# Nanobody substitutions against a gamma-glutamylcyclotransferase family protein

The target is a gamma-glutamylcyclotransferase family protein from Hyphomicrobiales, possibly one domain of it. The site considered here spans helices, strands and proline-rich loops.

Target sequence: MPLYFAYGSNMDVAVMARQCPGATVIAPARLMGHRVFIHVSGRASVRRSPTATVYGLLWDVPLADVPALDRSEDVVGGSFTKIIQPVVKPQGTARALIYVARSLAEGTASAAYLDAMIAAAKTGGLPTPYVTGLVSLLPRASARPREGGSSPDTGMLRSGPMAGVRPRFATPFDRD

Starting binder, a 112-residue nanobody: EVQLVESGGGLVQAGGSLRLSCVASGITISDRILAWYRQPPGNERDWVATIVEDRVTYADSVKGRFTVSRDNAKNTLYLQMNSLEPEDTATYYCWDFRLRIWGQGTLVTVSS

Modelled complex:
């Protein structure tokens, strides 16, 4: 069964359980010499950066689930391709599939996409400094030109009204 | 057969402390990604904390009050809960990311 290194939205265990029901998390892992950026497609990709490290989760994916994984990563549409790279895990290195954009053209992500990726990274136990760095990928204030700028003052505590303290990411792994 | 069994829940007054245990059998927990979740009455399960190797990441609502530790010799994950508040009332579960299994849960009730 191929190993797959997830560094974006597929760090979300609930999403992966629906897309790739046979897939299981093996370990946290690192892709050395790379950094995360937001591709013009609005999705996370990686590029070479000799002093940087990308953190993520290493999945064991059944061959039967690989077509669904390819579809979720937009390989069929041609914007992303899969490659094999070494990743570092607690007990050594492993070769894993990773999905990367075919270009280095940078863009922006929606607040919802970035929030989901950050929540998945946090609940997956990635290092706090790394998770904090992900927040810098898309300044939330620049993500929206509100409908008239009137909504912010209603909450007083803009940070808390609806968002609460829990991540938007909820687990779907309750009992079957 | 693989099992996770939570214990240590009970009734405690606000400001009190409890320590929960999650004993694993059929697996070795030393290099696992393990988490504590909780399910308040009538609500969905909420993430509490995740331990990877020796690093623990906490939900903001429990940071500074809860501590996760792992005793590999006893194959046990702990959740030390201090300064408990009524909002901490929930059934607490441990979770193994690799096997996607829950324990049976242990109920914590925090009274005012």
């Amino acid at each position: 069964m191929p190993l797959y290194f997830a560094y974006g939205s597929n760090m979300d265990v609930a999403v992966m359980a629906r897309q790739c029901p046979g897939a299981t998390v093996i370990a946290p892992a690192r892709l050395m010499g790379h950094r995360v950026f937001i591709h013009v497609s609005g999705r996370a990709s990686v590029r070479r950066s000799p002093t940087a490290t990308v953190y993520g989760l290493l999945w064991d994916v059944p061959l039967a689930d690989v077509p669904a994984l390819d579809r979720s990563e937009d390989v069929v549409g041609g914007s992303f391709t899969k490659i094999i790279q070494p990743v570092v895990k607690p007990q050594g290195t492993a070769r894993a599939l990773i999905y990367v954009a075919r270009s280095l053209a940078e863009g922006t992500a929606s607040a919802a996409y970035l929030d989901a990726m950050i929540a998945a990274a946090k609940t997956g136990g990635l290092p706090t400094p790394y998770v904090t760095g992900l927040v810098s990928l898309l300044p939330r204030a620049s993500a929206r030109p509100r409908e008239g700028g009137s909504s912010p003052d209603t909450g007083m505590l803009r940070s808390g009204p609806m968002a609460g303290v829990r991540p938007r990411f909820a687990t779907p792994f309750d009992r079957d | 057969e693989v099992q996770l069994v939570e214990s240590g829940g009970g009734l405690v007054q606000a400001g009190g402390s409890l320590r929960l245990s999650c004993v694993a059998s059929g697996i070795t927990i030393s290099d696992r990604i393990l988490a504590w979740y909780r399910q308040p009455p009538g609500n969905e399960r909420d993430w509490v904390a995740t331990i990877v190797e020796d690093r623990v990441t906490y939900a903001d609502s429990v940071k500074g009050r809860f501590t996760v530790s792992r005793d590999n010799a006893k194959n046990t994950l702990y959740l030390q809960m201090n300064s408990l508040e009524p909002e901490d009332t929930a059934t607490y579960y441990c979770w193994d990311f690799r096997l996607r299994i829950w324990g049976q849960g242990t109920l914590v009730t925090v009274s005012s």

All structures and binding effects described here are computed, not measured. Numbering is sequential along each chain rather than by an antibody scheme, and every substitution is in the binder. The starting design, initially the best design so far, cannot be placed on the target with confidence.

## The three CDR loops

Combining T57S in CDR2 with R100L in CDR3 is predicted to weaken binding. The mutant loses a methyl group at 57 and a positive charge at 100, but like the start it has no reliable placement, so contacts cannot explain the result.

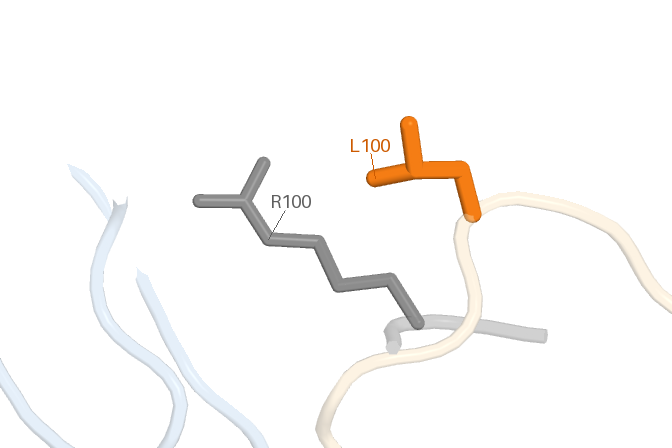
R100L, with no target residue near enough to draw; close-ups show old side chains in gray, new ones in orange and target residues in blue. In every panel, a dashed line is a polar contact in that particular model; the text goes by what most predictions agree on, which may be fewer bonds.

E53R in CDR2, together with R100F, is also predicted to weaken binding. Reversing one charge and exchanging another for an aromatic ring leaves the binder's position uncertain.

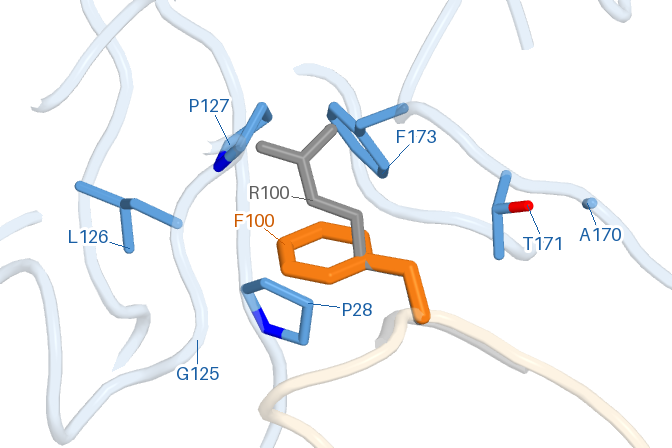
R100F with target residues including Pro28, Pro127 and Phe173.

I33L, a single substitution in CDR1, is predicted to weaken binding. It only moves a branch along a hydrophobic side chain, and no dependable interface emerges.

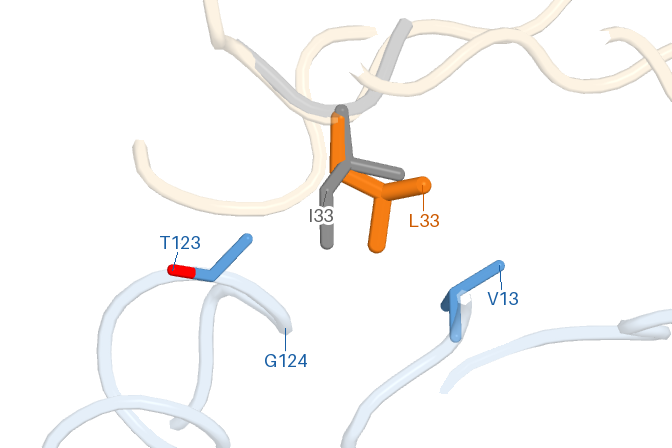
I33L with target Val13, Thr123 and Gly124.

For R98I with R100L, the prediction is weaker binding. Both CDR3 arginines become aliphatic, yet the added hydrophobic surface finds no well-defined partner.

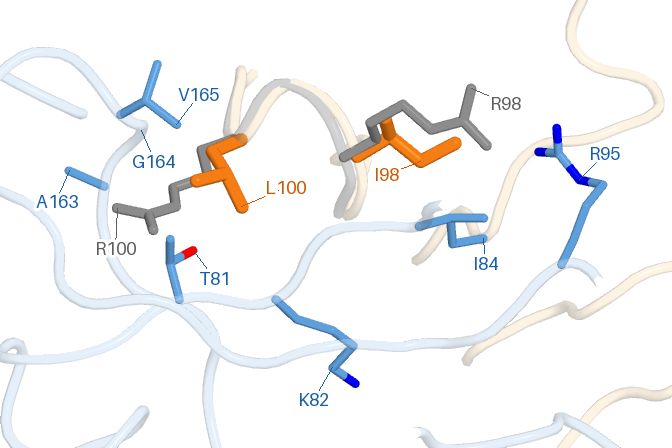
R98I and R100L with target residues including Lys82, Ile84 and Arg95.

T57K with R100M is expected to weaken binding. In effect a positive charge moves from CDR3 to CDR2, and the placement remains unresolved.

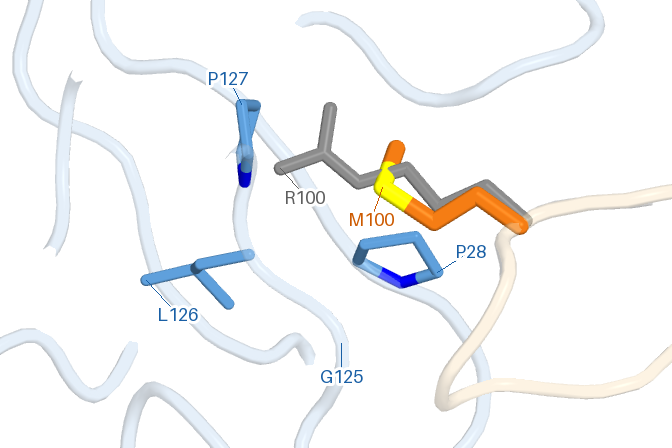
R100M with target Pro28, Gly125, Leu126 and Pro127.

The CDR2 pair T50V and R55Y is predicted to weaken binding. It removes a hydroxyl at 50 and puts a ring at 55, again without trustworthy contacts to interpret. The starting design remains the best design so far.

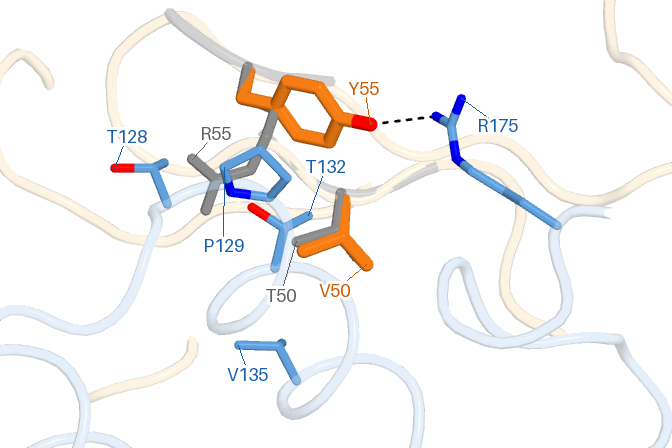
T50V and R55Y with target residues including Thr128, Pro129 and Thr132.

V52A with R55Y, both in CDR2, is predicted to strengthen binding. The binder now adopts a credible pose, with its Ala52 against target Gly125 and its Tyr55 against target Pro127. Aromatic faces often sit well on proline rings, and a small alanine may allow a close approach to the glycine. Since R55Y also appears in the previous mutant, its effect seems to depend on the residues at 50 and 52. Both substitutions are carried forward.

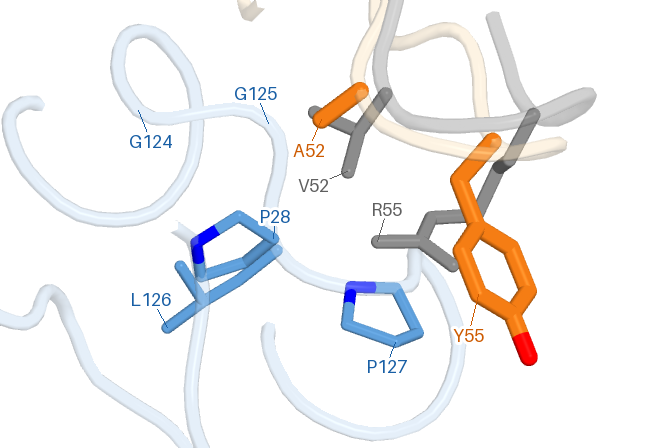
V52A and R55Y with target residues including Pro28, Gly125 and Pro127.

## CDR2 and its neighbouring loops

Adding I33L and T57N is predicted to strengthen binding greatly. Binder Thr57 touches target Gly125 and hydrogen-bonds to the backbone of target Lys122. Asn57 keeps that bond, rests against the lysine, and adds bonds to the target's Leu126 backbone and Thr128. Binder Tyr58 also gains a backbone hydrogen bond to Lys122. In CDR1, Leu33 keeps isoleucine's contact with target Pro28 but loses the one with Ala27.

An amide can both donate and accept hydrogen bonds, which makes asparagine a plausible source of the gain, although the two substitutions are not separated in this background. This mutant becomes the best design so far.

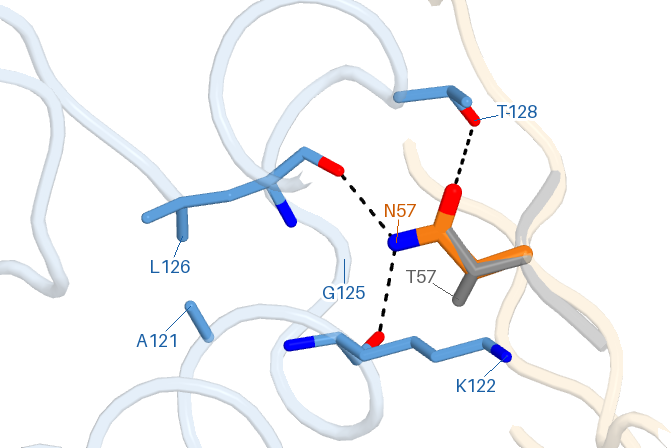
T57N with target residues including Lys122, Leu126 and Thr128.

Y55F with the CDR3 substitution F97A is predicted to weaken binding sharply. Binder Tyr55 lies against target Pro127 and Pro129, whereas phenylalanine retains only Pro127. Binder Phe97 covers target Val13 and Val25, which alanine only grazes.

The pose shifts, moving binder Leu33 from target Pro28 to Gly124 and breaking the bond from binder Tyr58 to target Lys122. New contacts from binder Ala52 to target Pro28 and from binder Trp95 to target Val13 apparently do not compensate. Either substitution could be responsible.

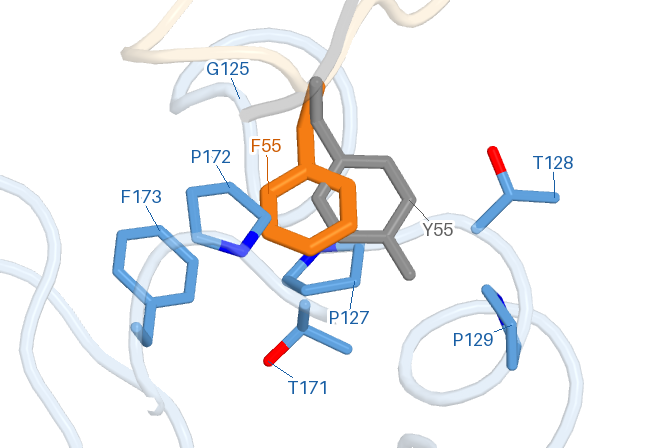
Y55F with target residues including Pro127, Thr128 and Pro129.

A large predicted weakening of binding follows from L33G with Y55L. The complex can no longer be modelled reliably. Glycine removes the side chain that meets target Pro28, and leucine replaces the ring on target Pro127 and Pro129, so two hydrophobic supports may be compromised at once.

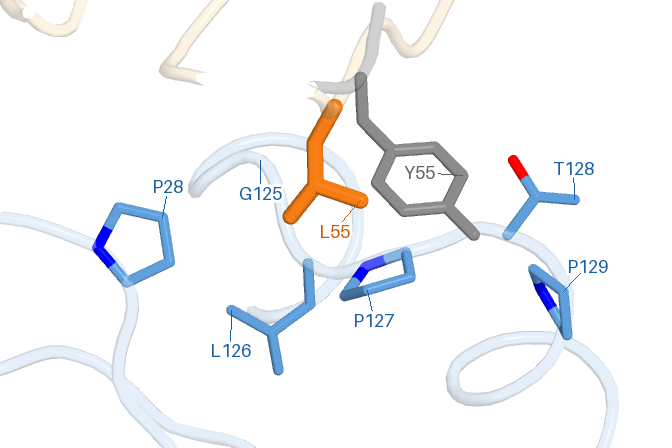
Y55L with target residues including Pro28, Pro127 and Pro129.

The CDR2 substitutions E53Q and Y55S are predicted to weaken binding substantially. The binder settles in a different pose. Its residue 53 leaves target Pro90 for Val13, and Ser55 merely brushes target Thr24 instead of covering the two prolines. Serine is probably too small to stand in for the ring, though the lost charge at 53 may also matter.

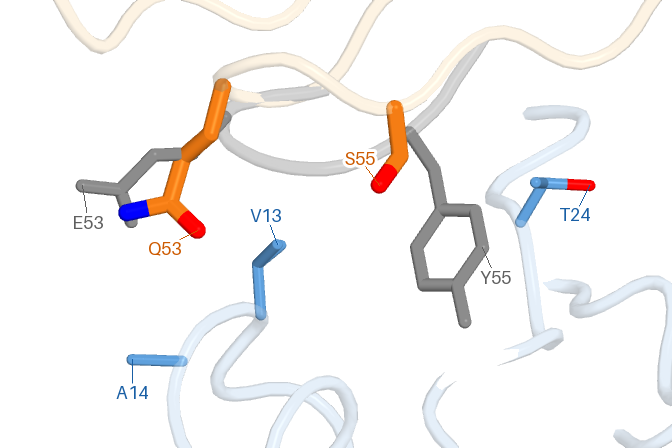
E53Q and Y55S with target Val13, Ala14 and Thr24.

L33W with T50R in CDR2 is expected to weaken binding greatly. No dependable pose remains. In the best design so far, binder Leu33 meets target Pro28, while binder Thr50 fits against target Thr123 and Gly125 and hydrogen-bonds to the Thr123 backbone. Two much larger side chains may crowd this close approach. The best design so far still carries I33L, V52A, R55Y and T57N.

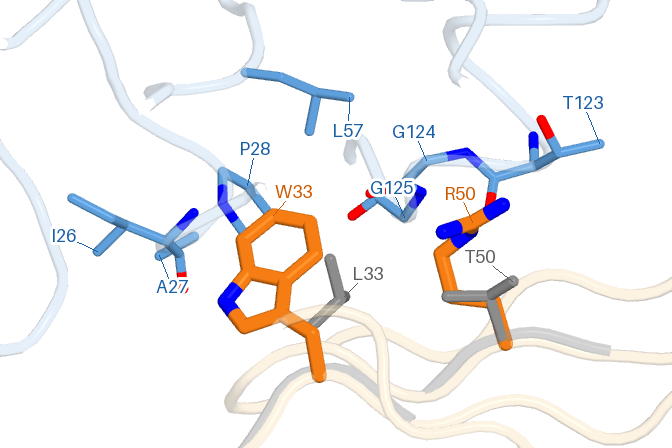
L33W and T50R with target residues including Pro28, Thr123 and Gly125.

## CDR2 positions 52 and 57

A52F alone is predicted to strengthen binding. Binder Ala52 makes only marginal contact with target Pro28 and Gly125, whereas phenylalanine spreads across target Ala27, Pro28 and Pro90. The pose shifts, and binder Glu53 loses its contact with Pro90. The ring appears to cover a nonpolar patch that alanine leaves largely unused, and Phe52 is carried forward.

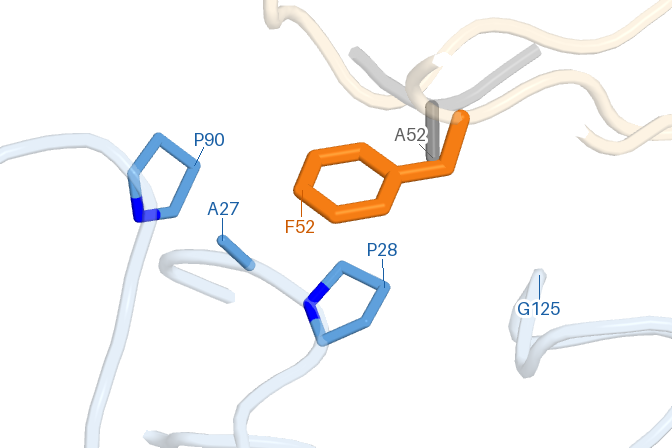
A52F with target Ala27, Pro28, Pro90 and Gly125.

F52I is predicted to weaken binding markedly. Isoleucine still reaches target Pro28 and Pro90 but misses Ala27. As the pose shifts, binder Asn57 gains contact with target Gly125 and binder Tyr55 loses target Pro129. A branched side chain seems to fit this patch less well than a flat ring.

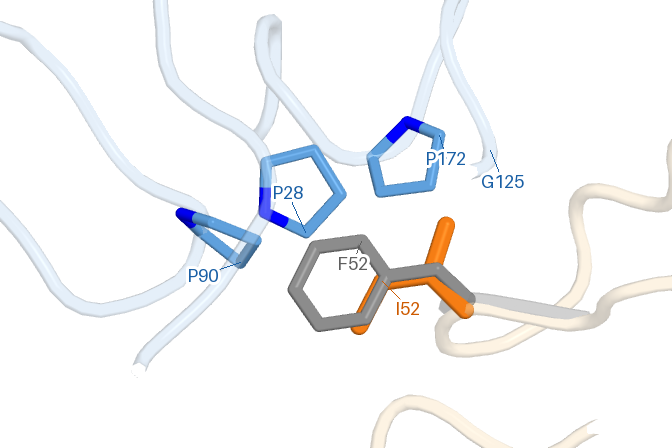
F52I with target Pro28, Pro90, Gly125 and Pro172.

With F52L, binding is again predicted to weaken greatly. The binder's placement becomes uncertain, leaving no new contacts to compare with those of phenylalanine. Together, the isoleucine and leucine mutants suggest that position 52 depends on shape as well as hydrophobicity.

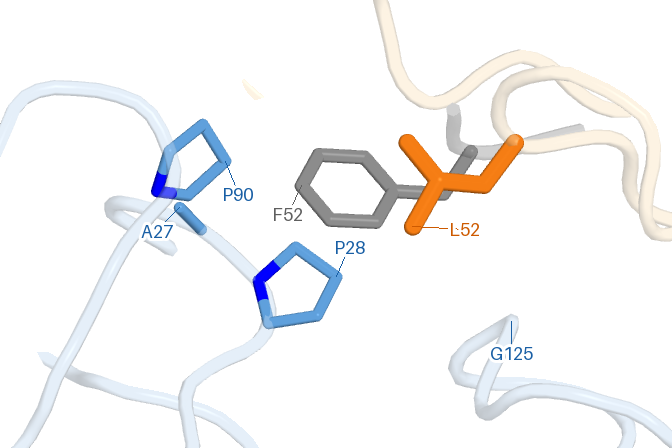
F52L with target Ala27, Pro28, Pro90 and Gly125.

N57W is predicted to weaken binding by a wide margin. Tryptophan touches target Lys122, Gly125, Thr128 and Val131 and keeps a hydrogen bond to the Leu126 backbone, but gives up asparagine's bonds to the Lys122 backbone and Thr128. Elsewhere, binder Thr50, Phe52 and Tyr55 lose contact with target Gly125, Ala27 and Pro129, respectively. The bulky indole probably disturbs the fit of CDR2 while replacing only part of the polar network.

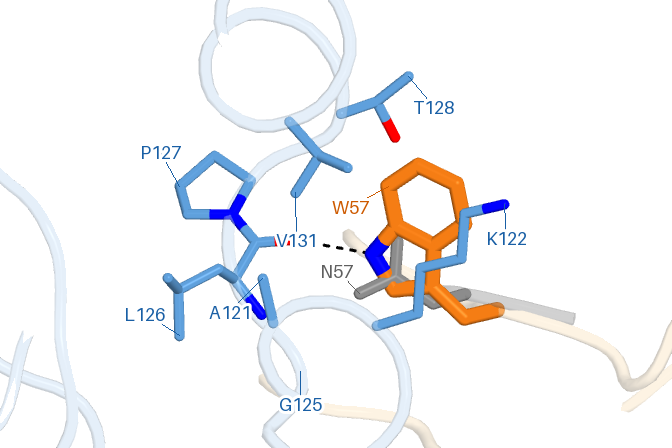
N57W with target residues including Lys122, Leu126, Thr128 and Val131.

## The assembled interface

The best design overall is the A52F mutant, which differs from the start by I33L, V52F, R55Y and T57N. It has a confidently modelled interface and is predicted to bind far more strongly than the start.

Final sequence: EVQLVESGGGLVQAGGSLRLSCVASGITISDRLLAWYRQPPGNERDWVATIFEDYVNYADSVKGRFTVSRDNAKNTLYLQMNSLEPEDTATYYCWDFRLRIWGQGTLVTVSS

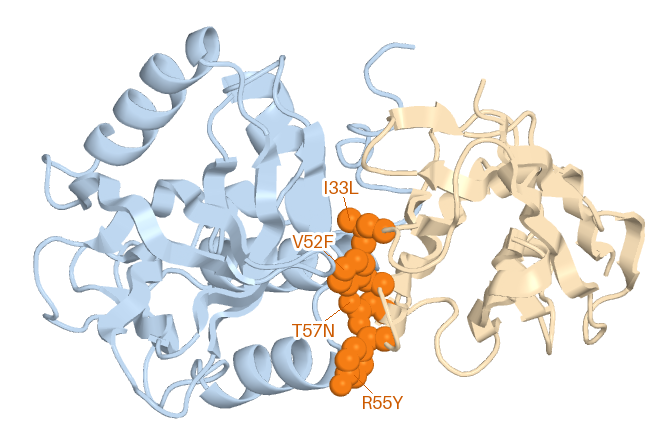
The final complex, with the target in pale blue, the binder in pale orange and side chains that differ from the start as orange spheres.

## What this target wants from a binder

The predictions favor a CDR2 that combines aromatic packing with compact hydrogen-bonding side chains. Position 52 prefers phenylalanine, which covers target Ala27, Pro28 and Pro90. Tyrosine at 55 spans target Pro127 and Pro129, although it is only ever varied alongside another substitution. Between these patches and along the target's Lys122 to Thr128 stretch, binder Thr50 and Asn57 hydrogen-bond to exposed backbone, supported by backbone bonds from binder Val56 and Tyr58.

Around this core, the model places binder Leu33 on target Pro28 and Gly124, and binder Phe97 on target Val13 and Val25. Several unvaried binder residues complete the interface. Tyr37 and Trp95 meet target Pro172, Arg45 and Trp102 meet target Phe173, Trp47 lies against target Lys122 and Thr123, and Asp60 forms a salt bridge with that lysine.

The clearest things to avoid are isoleucine or leucine at 52 and tryptophan at 57. On the less direct evidence of paired substitutions, the predictions also disfavor replacing Tyr55, shrinking Phe97, enlarging Thr50, or making position 33 very small or very large.